# Designing a minibinder for a DUF1573 domain-containing protein

The target is a DUF1573 domain-containing protein from unclassified Bacteroidota.

Target sequence: MEKKNMRITLIFLIAIVSLISCDDNQKNDQISTDVIMNPNTANGEIDTTMLPVIELKEDFFDFGVVIQGEKVSHTFIFTNTGKSNLVLSSVHAGCGCTVPKYSKDPVAPGASGEIEVTFDSSGRSGLQSKSVTISSNTQPSRTEIRFVADVAVPK

Starting binder: DEYDVYRYYYNGRYHYYYYNENGVRVAIFVDRGDPDEADRRFEESPEYRRFRFRRFPYEERRRYRRR

Predicted starting complex, target first:
Amino acid sequence: MEKKNMRITLIFLIAIVSLISCDDNQKNDQISTDVIMNPNTANGEIDTTMLPVIELKEDFFDFGVVIQGEKVSHTFIFTNTGKSNLVLSSVHAGCGCTVPKYSKDPVAPGASGEIEVTFDSSGRSGLQSKSVTISSNTQPSRTEIRFVADVAVPK
Amino acid sequence: DEYDVYRYYYNGRYHYYYYNENGVRVAIFVDRGDPDEADRRFEESPEYRRFRFRRFPYEERRRYRRR
């Protein structure tokens, strides 16, 4: 490889940038005011490992037998195992399900949040399988939890 | 608050629940195994310790097989 001249040129350019009174013509000319213009992320690069991570204790729940007309509920617990605050932006459930309560405040790294799901068995019978979609500032941004109930009709 | 806790067996599992003040059936805990071990694990669980259950009546739910 005959690139000795390029290596010397690259080192020369770096040395020019590092001089206090002769750094980039932009930075050094403005030491009293432009030193602040160089943030930690000069090119806006963000460490993606700093994202929040949603970890569910369980992503499935079996209600077992539900007598038709009953409302049943269960609370799913999640933990933020990531490096920044986790925010739930929405929680959507299928027909017959509601999410009356879920963690609305940011969940700090290492902390836990809750999602309460209620199922109304009125007008339903037999095996019911439902899903709940959680949207958040995680990657991936959507997480699914599921539950089943066997709706028994009173005799 | 003090709640009565109910247990029933369905599809190889013991289901533990109570009724809240609004009449909603709150599903607390589900366990597999024989009845003595399931009750013991429930009674040792954080879920049980969080609620000071006054009674733990054995409940045999009737199975509903008809519409």

Every structure here is a model, and every effect on binding comes from computation rather than experiment.

## The binder's sheet and loops

What does Y8D+R13L+R61F do to the starting binder, our first incumbent? Y8, on strand 1, hydrogen-bonds to the target backbone at F63 and V65. R13 grazes target D62, and loop residue R61 lies against target I67 and pairs with E70.

Prediction: Binding is unchanged, and the incumbent stays. D8 and F61 make no lasting contact and L13 still grazes, so the lost interactions seem dispensable here.

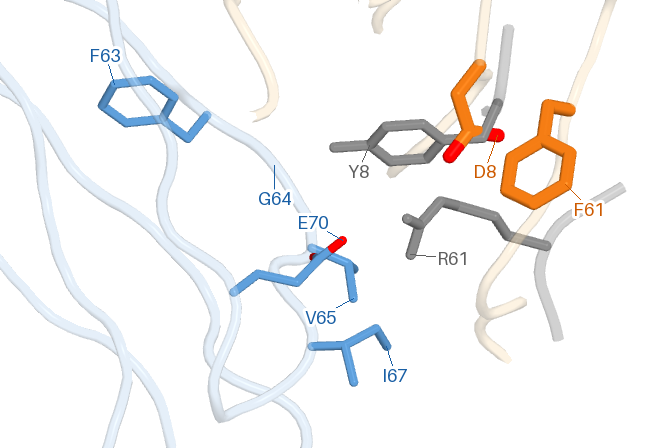
Y8D and R61F near target F63, V65, I67 and E70, with old side chains gray, new ones orange and target residues blue. Each close-up shows one of several predicted models, with close polar atoms joined by dashes; the text counts only contacts that most of the models share.

And Y10V+R13W+R61K? Besides R13 and R61, this replaces strand 1's Y10, which covers target G64 and V65 and hydrogen-bonds to D150.

Prediction: The design ranks lower, with no reliable placement on the target. Since the other two positions have tolerated change, losing the Y10 ring is a plausible cause.

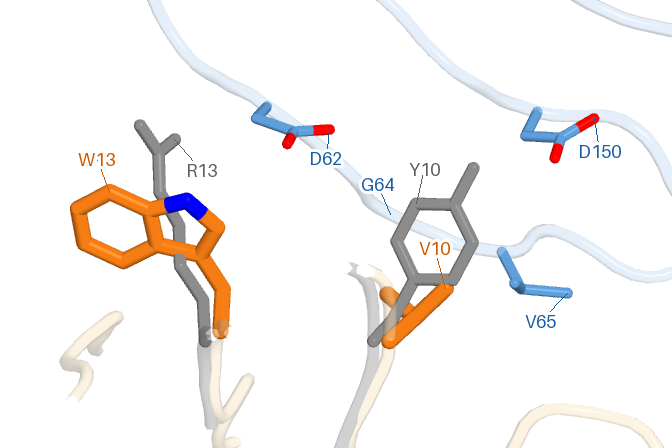
Y10V and R13W, overlaid on the earlier pose, with target D62, G64, V65 and D150.

How does V24I+V30E fare? On strand 3, V24 rests against target K71 and V72, and V30 against F61.

Prediction: It ranks level and is not kept. Both contacts survive, although E30 puts negative charge near target D62.

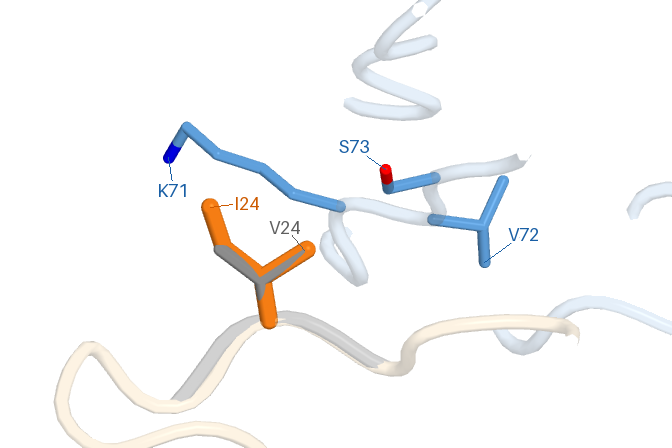
V24I beside target K71, V72 and S73.

What about Y17F+I28P+R61Y? Y17, on strand 2, has no persistent target contact, I28 brushes target H74, and R61 meets I67 and E70.

Prediction: Binding holds steady, as does the incumbent. F17 and P28 resemble their predecessors in contacts, and Y61 only skims target V65. Again the R61 salt bridge looks optional.

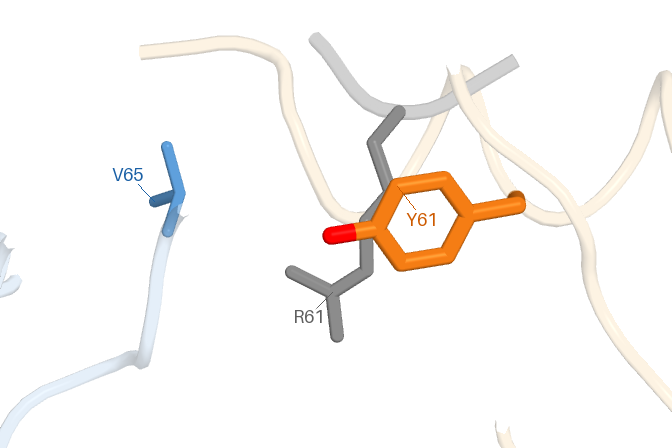
R61Y near target V65, with the old binder overlaid on the new pose.

What follows from R13H+A27T+R66Y? R13 is peripheral and R66 has no regular partner. A27, on strand 3, nestles against target F61 and F63, its backbone bonding to S73 and H74.

Prediction: The design is predicted to bind worse, and its position is uncertain. Branched threonine may fit poorly at 27, but the swaps are not tested separately.

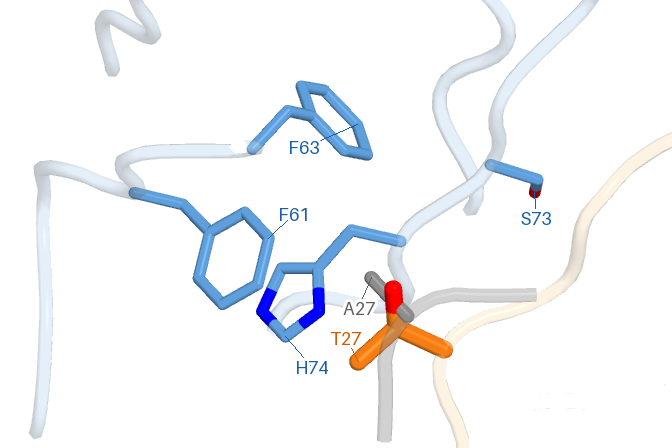
A27T among target F61, F63, S73 and H74.

How about Y10I+R25F? Y10 covers target G64 and V65. R25 hydrogen-bonds to the target backbone at F63 and V65, forms a salt bridge with E70, touches V72, and pairs backbone to backbone with K71 and S73.

Prediction: It ranks far lower, without a dependable binding mode. Phenylalanine cannot supply arginine's polar side-chain bonds, and the simultaneous loss of Y10 may add to the cost.

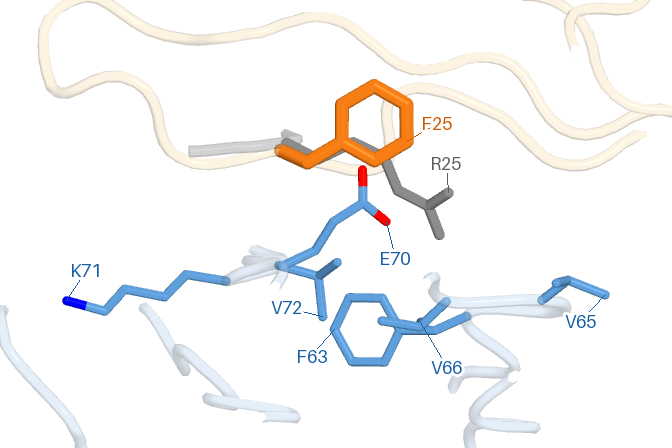
R25F, overlaid on the earlier pose, with target F63, V65, E70 and V72.

What does Y10N+V26S+V30M bring? Y10 lies over target G64 and V65, V26 just reaches S73, and V30 meets F61.

Prediction: Binding is reduced, and the model settles on no clear arrangement. Removal of Y10 is a recurring suspect, though always in company.

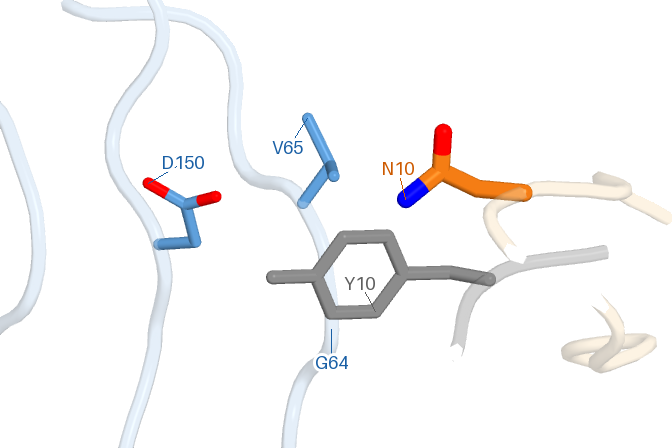
Y10N with target G64, V65 and D150.

## Strand 3 and its neighbours

What happens with V30Y alone? The valine's contact is with target F61.

Prediction: Binding is improved, and this becomes the incumbent. Y30 touches both target F61 and D62 and hydrogen-bonds to the D62 backbone. A larger ring with a polar tip apparently suits this spot, even though Y10 loses its bond to target D150.

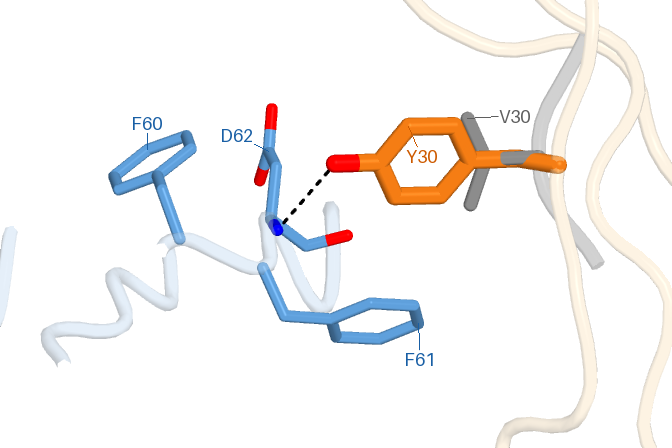
V30Y beside target F60, F61 and D62.

Where does V24S+A27K leave us? V24 leans on target K71 and V72, and A27 on F61 and F63.

Prediction: The design ranks much lower and cannot be placed with confidence. Serine offers less nonpolar surface, and a long, positive lysine may be hard to accommodate by the phenylalanines. Either could be responsible.

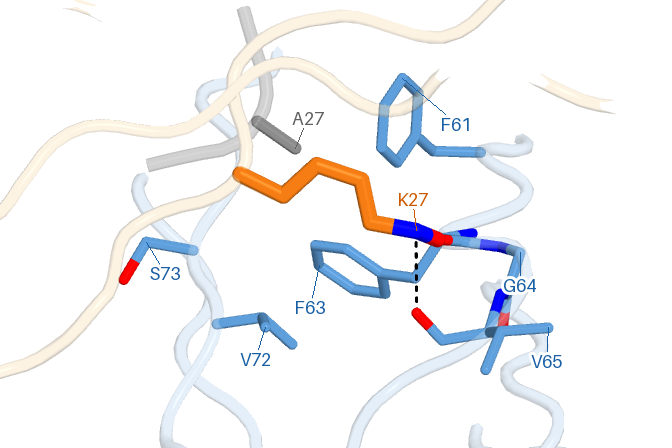
A27K with target F61, F63, V72 and S73.

And Y10L+H15F+R25I? Y10 covers target G64 and V65, and H15 skims D62 through G64. R25 bonds to the target's V65 backbone and E70, and pairs with its strand.

Prediction: Binding is weaker. The binder shifts, L10 retains only target V65, and Y30 loses its hydrogen bond. I25 keeps the backbone pairing but not the polar side-chain bonds. Closer contact from F15 and salt bridges from R13 and R61 apparently fail to compensate.

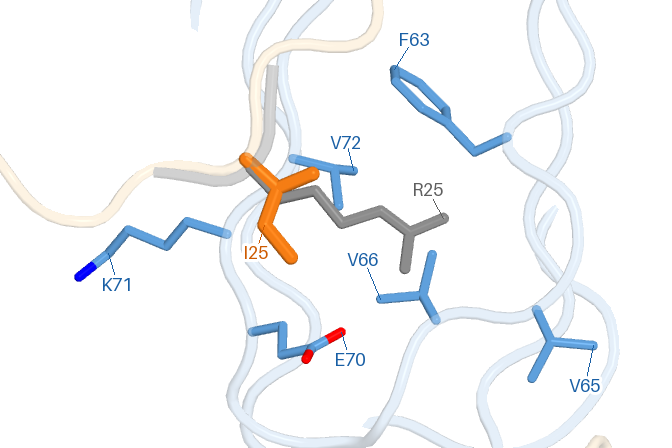
R25I with target F63, V65, E70, K71 and V72.

## Strands 1 and 2

What does Y19R do? In the incumbent, this strand 2 tyrosine only brushes target E70.

Prediction: Binding is essentially the same, so the swap is not kept. R19 forms a salt bridge with target E70, but an added charge pair need not pay, perhaps because both partners give up water.

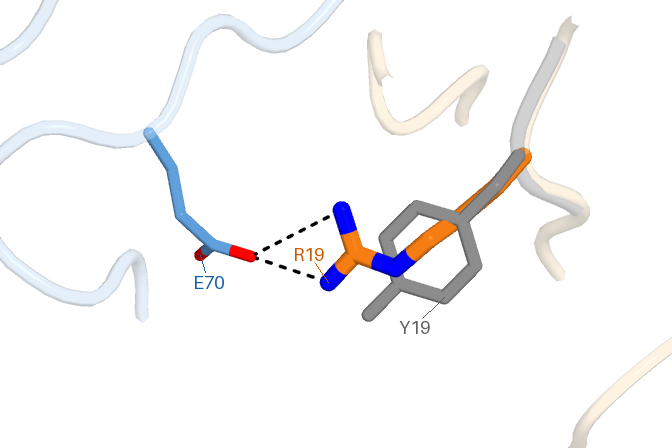
Y19R beside target E70.

How does Y8F+Y10V+V26S compare? Y8 bonds to the target's F63 backbone, Y10 covers G64 and V65, and V26 grazes S73.

Prediction: It is predicted to bind far worse. S26 gains a hydrogen bond to target S73, but F8 and V10 hardly reach the target, and Y30's hydrogen bond goes. Weakened contact along strand 1 is a likely cause.

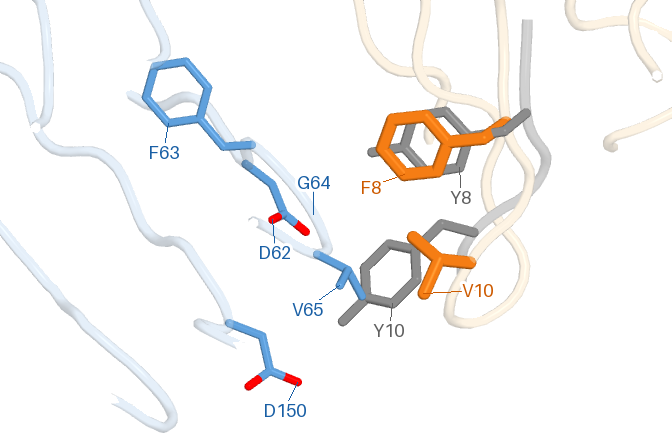
Y10V and Y8F with target F63, G64, V65 and D150.

What of Y8W+Y19R+R50T? Y8 bonds to the target's F63 backbone, Y19 brushes E70, and R50, on helix 2, forms a salt bridge with E114.

Prediction: The design ranks higher and takes over as incumbent. W8 lies against target G64, R19 pairs with E70, and T50 scarcely reaches E114. Glycine leaves the backbone exposed, which may suit a broad ring, but this design alone cannot assign credit.

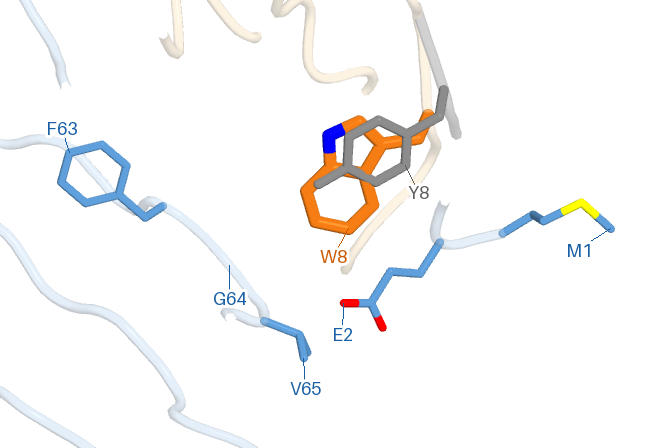
Y8W near target F63, G64 and V65, with the old binder overlaid on the new pose.

What if W8Y restores the tyrosine? The tryptophan currently rests on target G64.

Prediction: Binding is reduced, so W8 stays. Y8 regains its bond to the target's F63 backbone, and the binder shifts. Here the larger ring seems worth more than the hydrogen bond.

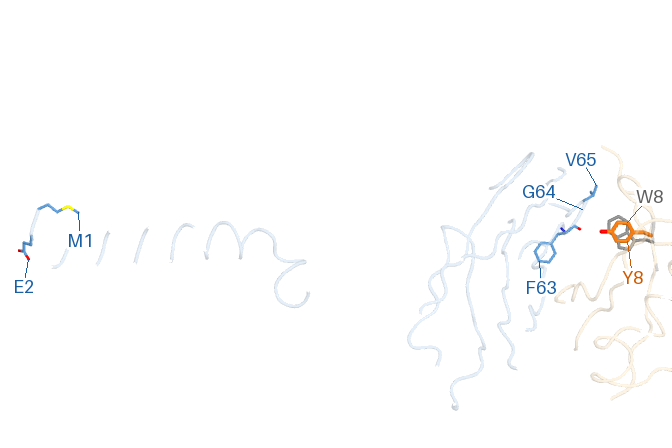
W8Y near target F63, G64 and V65.

What does Y17F do by itself? Y17 has no lasting contact with the target.

Prediction: It ranks lower. F17 has none either, but W8 leaves target G64 while R13 pairs with D62. The effect looks indirect and may depend on context, since this swap was tolerated in an earlier combination.

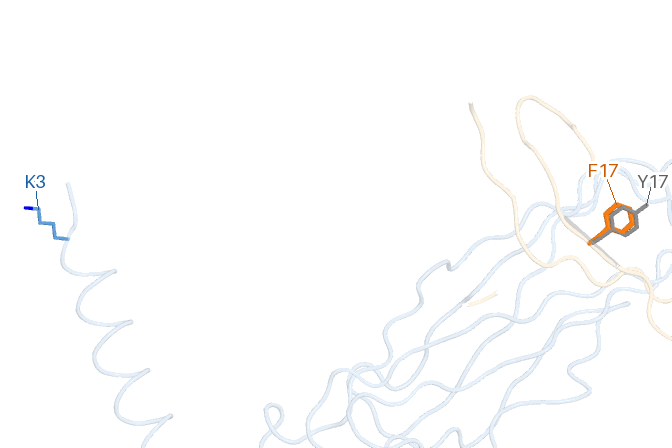
Y17F with target K3.

## Helix 2 and the adjoining sheet

How does A27D+T50R fare? A27 sits against target F61 and F63 with backbone bonds to S73 and H74, while T50 grazes E114.

Prediction: Binding is stronger, giving a new incumbent. D27 keeps alanine's contacts, and R50 lies against target I77 and restores the E114 salt bridge. Arginine's reach is the more visible explanation, though neither swap is isolated.

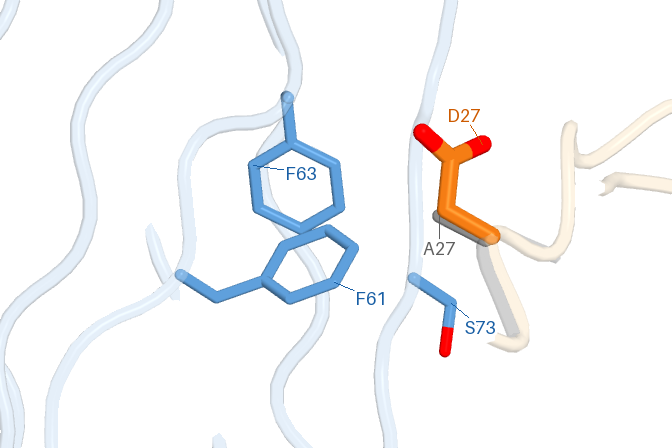
A27D with target F61, F63 and S73.

What happens on going back with R19Y? R19 holds a salt bridge to target E70.

Prediction: The design is predicted to bind worse, so R19 remains. Y19 hardly meets E70, and binder P46 and E47 lose their packing against target K57. Arginine, neutral when first tried, appears useful in this setting.

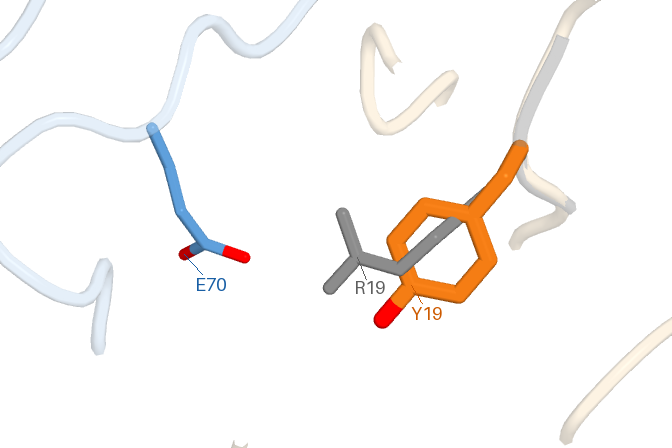
R19Y beside target E70.

And I28Y? This strand 3 isoleucine makes only glancing contact with target H74.

Prediction: Binding is much weaker. Y28 still only grazes H74, but the binder moves. W8 gains target V65 and R25 pairs with E70, while P46 and E47 lose K57, salt bridge included. The bulky ring may disturb how helix 2 sits.

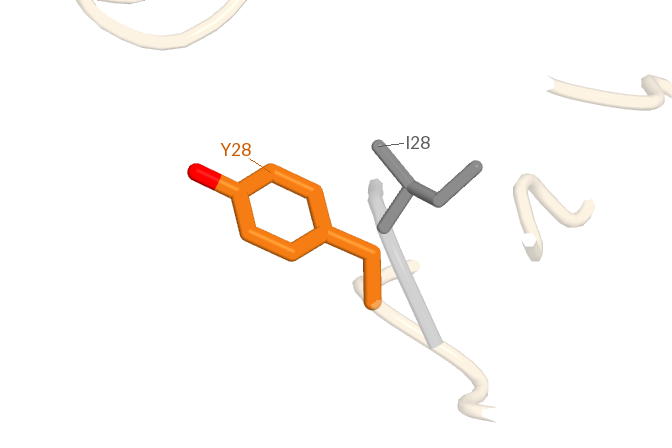
I28Y, with the old binder overlaid on the new pose and no target residue near enough to draw.

What comes of Y10H+V24Y+Y30L? Y10 covers target G64 and V65, V24 meets K71 and V72, and Y30 touches F61 and bonds to the D62 backbone.

Prediction: It ranks far lower and is dropped. H10 keeps its neighbours, Y24 trades target V72 for T118, and L30 cannot make the hydrogen bond. The binder shifts and helix 2 loses packing against target K57 and I77. Blame may be shared.

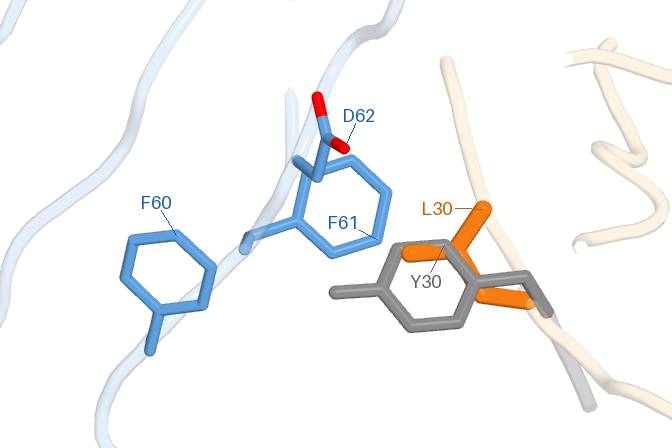
Y30L beside target F60, F61 and D62.

## What this target wants

The best design carries Y8W+Y19R+A27D+V30Y, with R50 restored. It ranks far above the start, and its modelled interface is confident.

Final binder: DEYDVYRWYYNGRYHYYYRNENGVRVDIFYDRGDPDEADRRFEESPEYRRFRFRRFPYEERRRYRRR

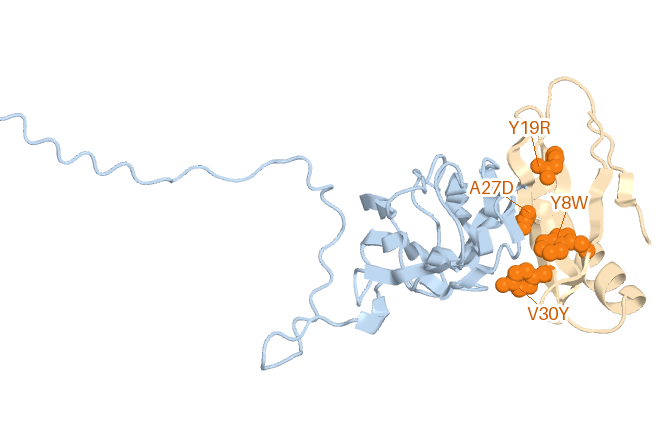
The final complex, with the target pale blue, the binder pale orange and side chains that differ from the start as orange spheres.

The predictions favor a binder whose strand 3 pairs with the target backbone from K71 to H74. Along that strand they favor a modest nonpolar residue at 24, arginine at 25 to bond with the target's F63 and V65 backbone, and alanine or aspartate at 27. Tyrosine at 30 adds packing and a bond to the target's D62 backbone.

Over target G64 and V65, broad rings are preferred: tryptophan at 8, supported by a single swap, and tyrosine at 10, whose replacements all rank lower but always accompany other swaps. Charge pairs complete the interface, with binder R19, E47 and R50 facing target E70, K57 and E114, although a salt bridge alone does not guarantee a gain.

The predictions argue against tyrosine at 28, removing the Y17 hydroxyl once W8 and R19 are present and, less certainly, nonpolar residues at 25 or threonine and lysine at 27. Even a residue that hardly touches the target can alter the modelled contacts of others.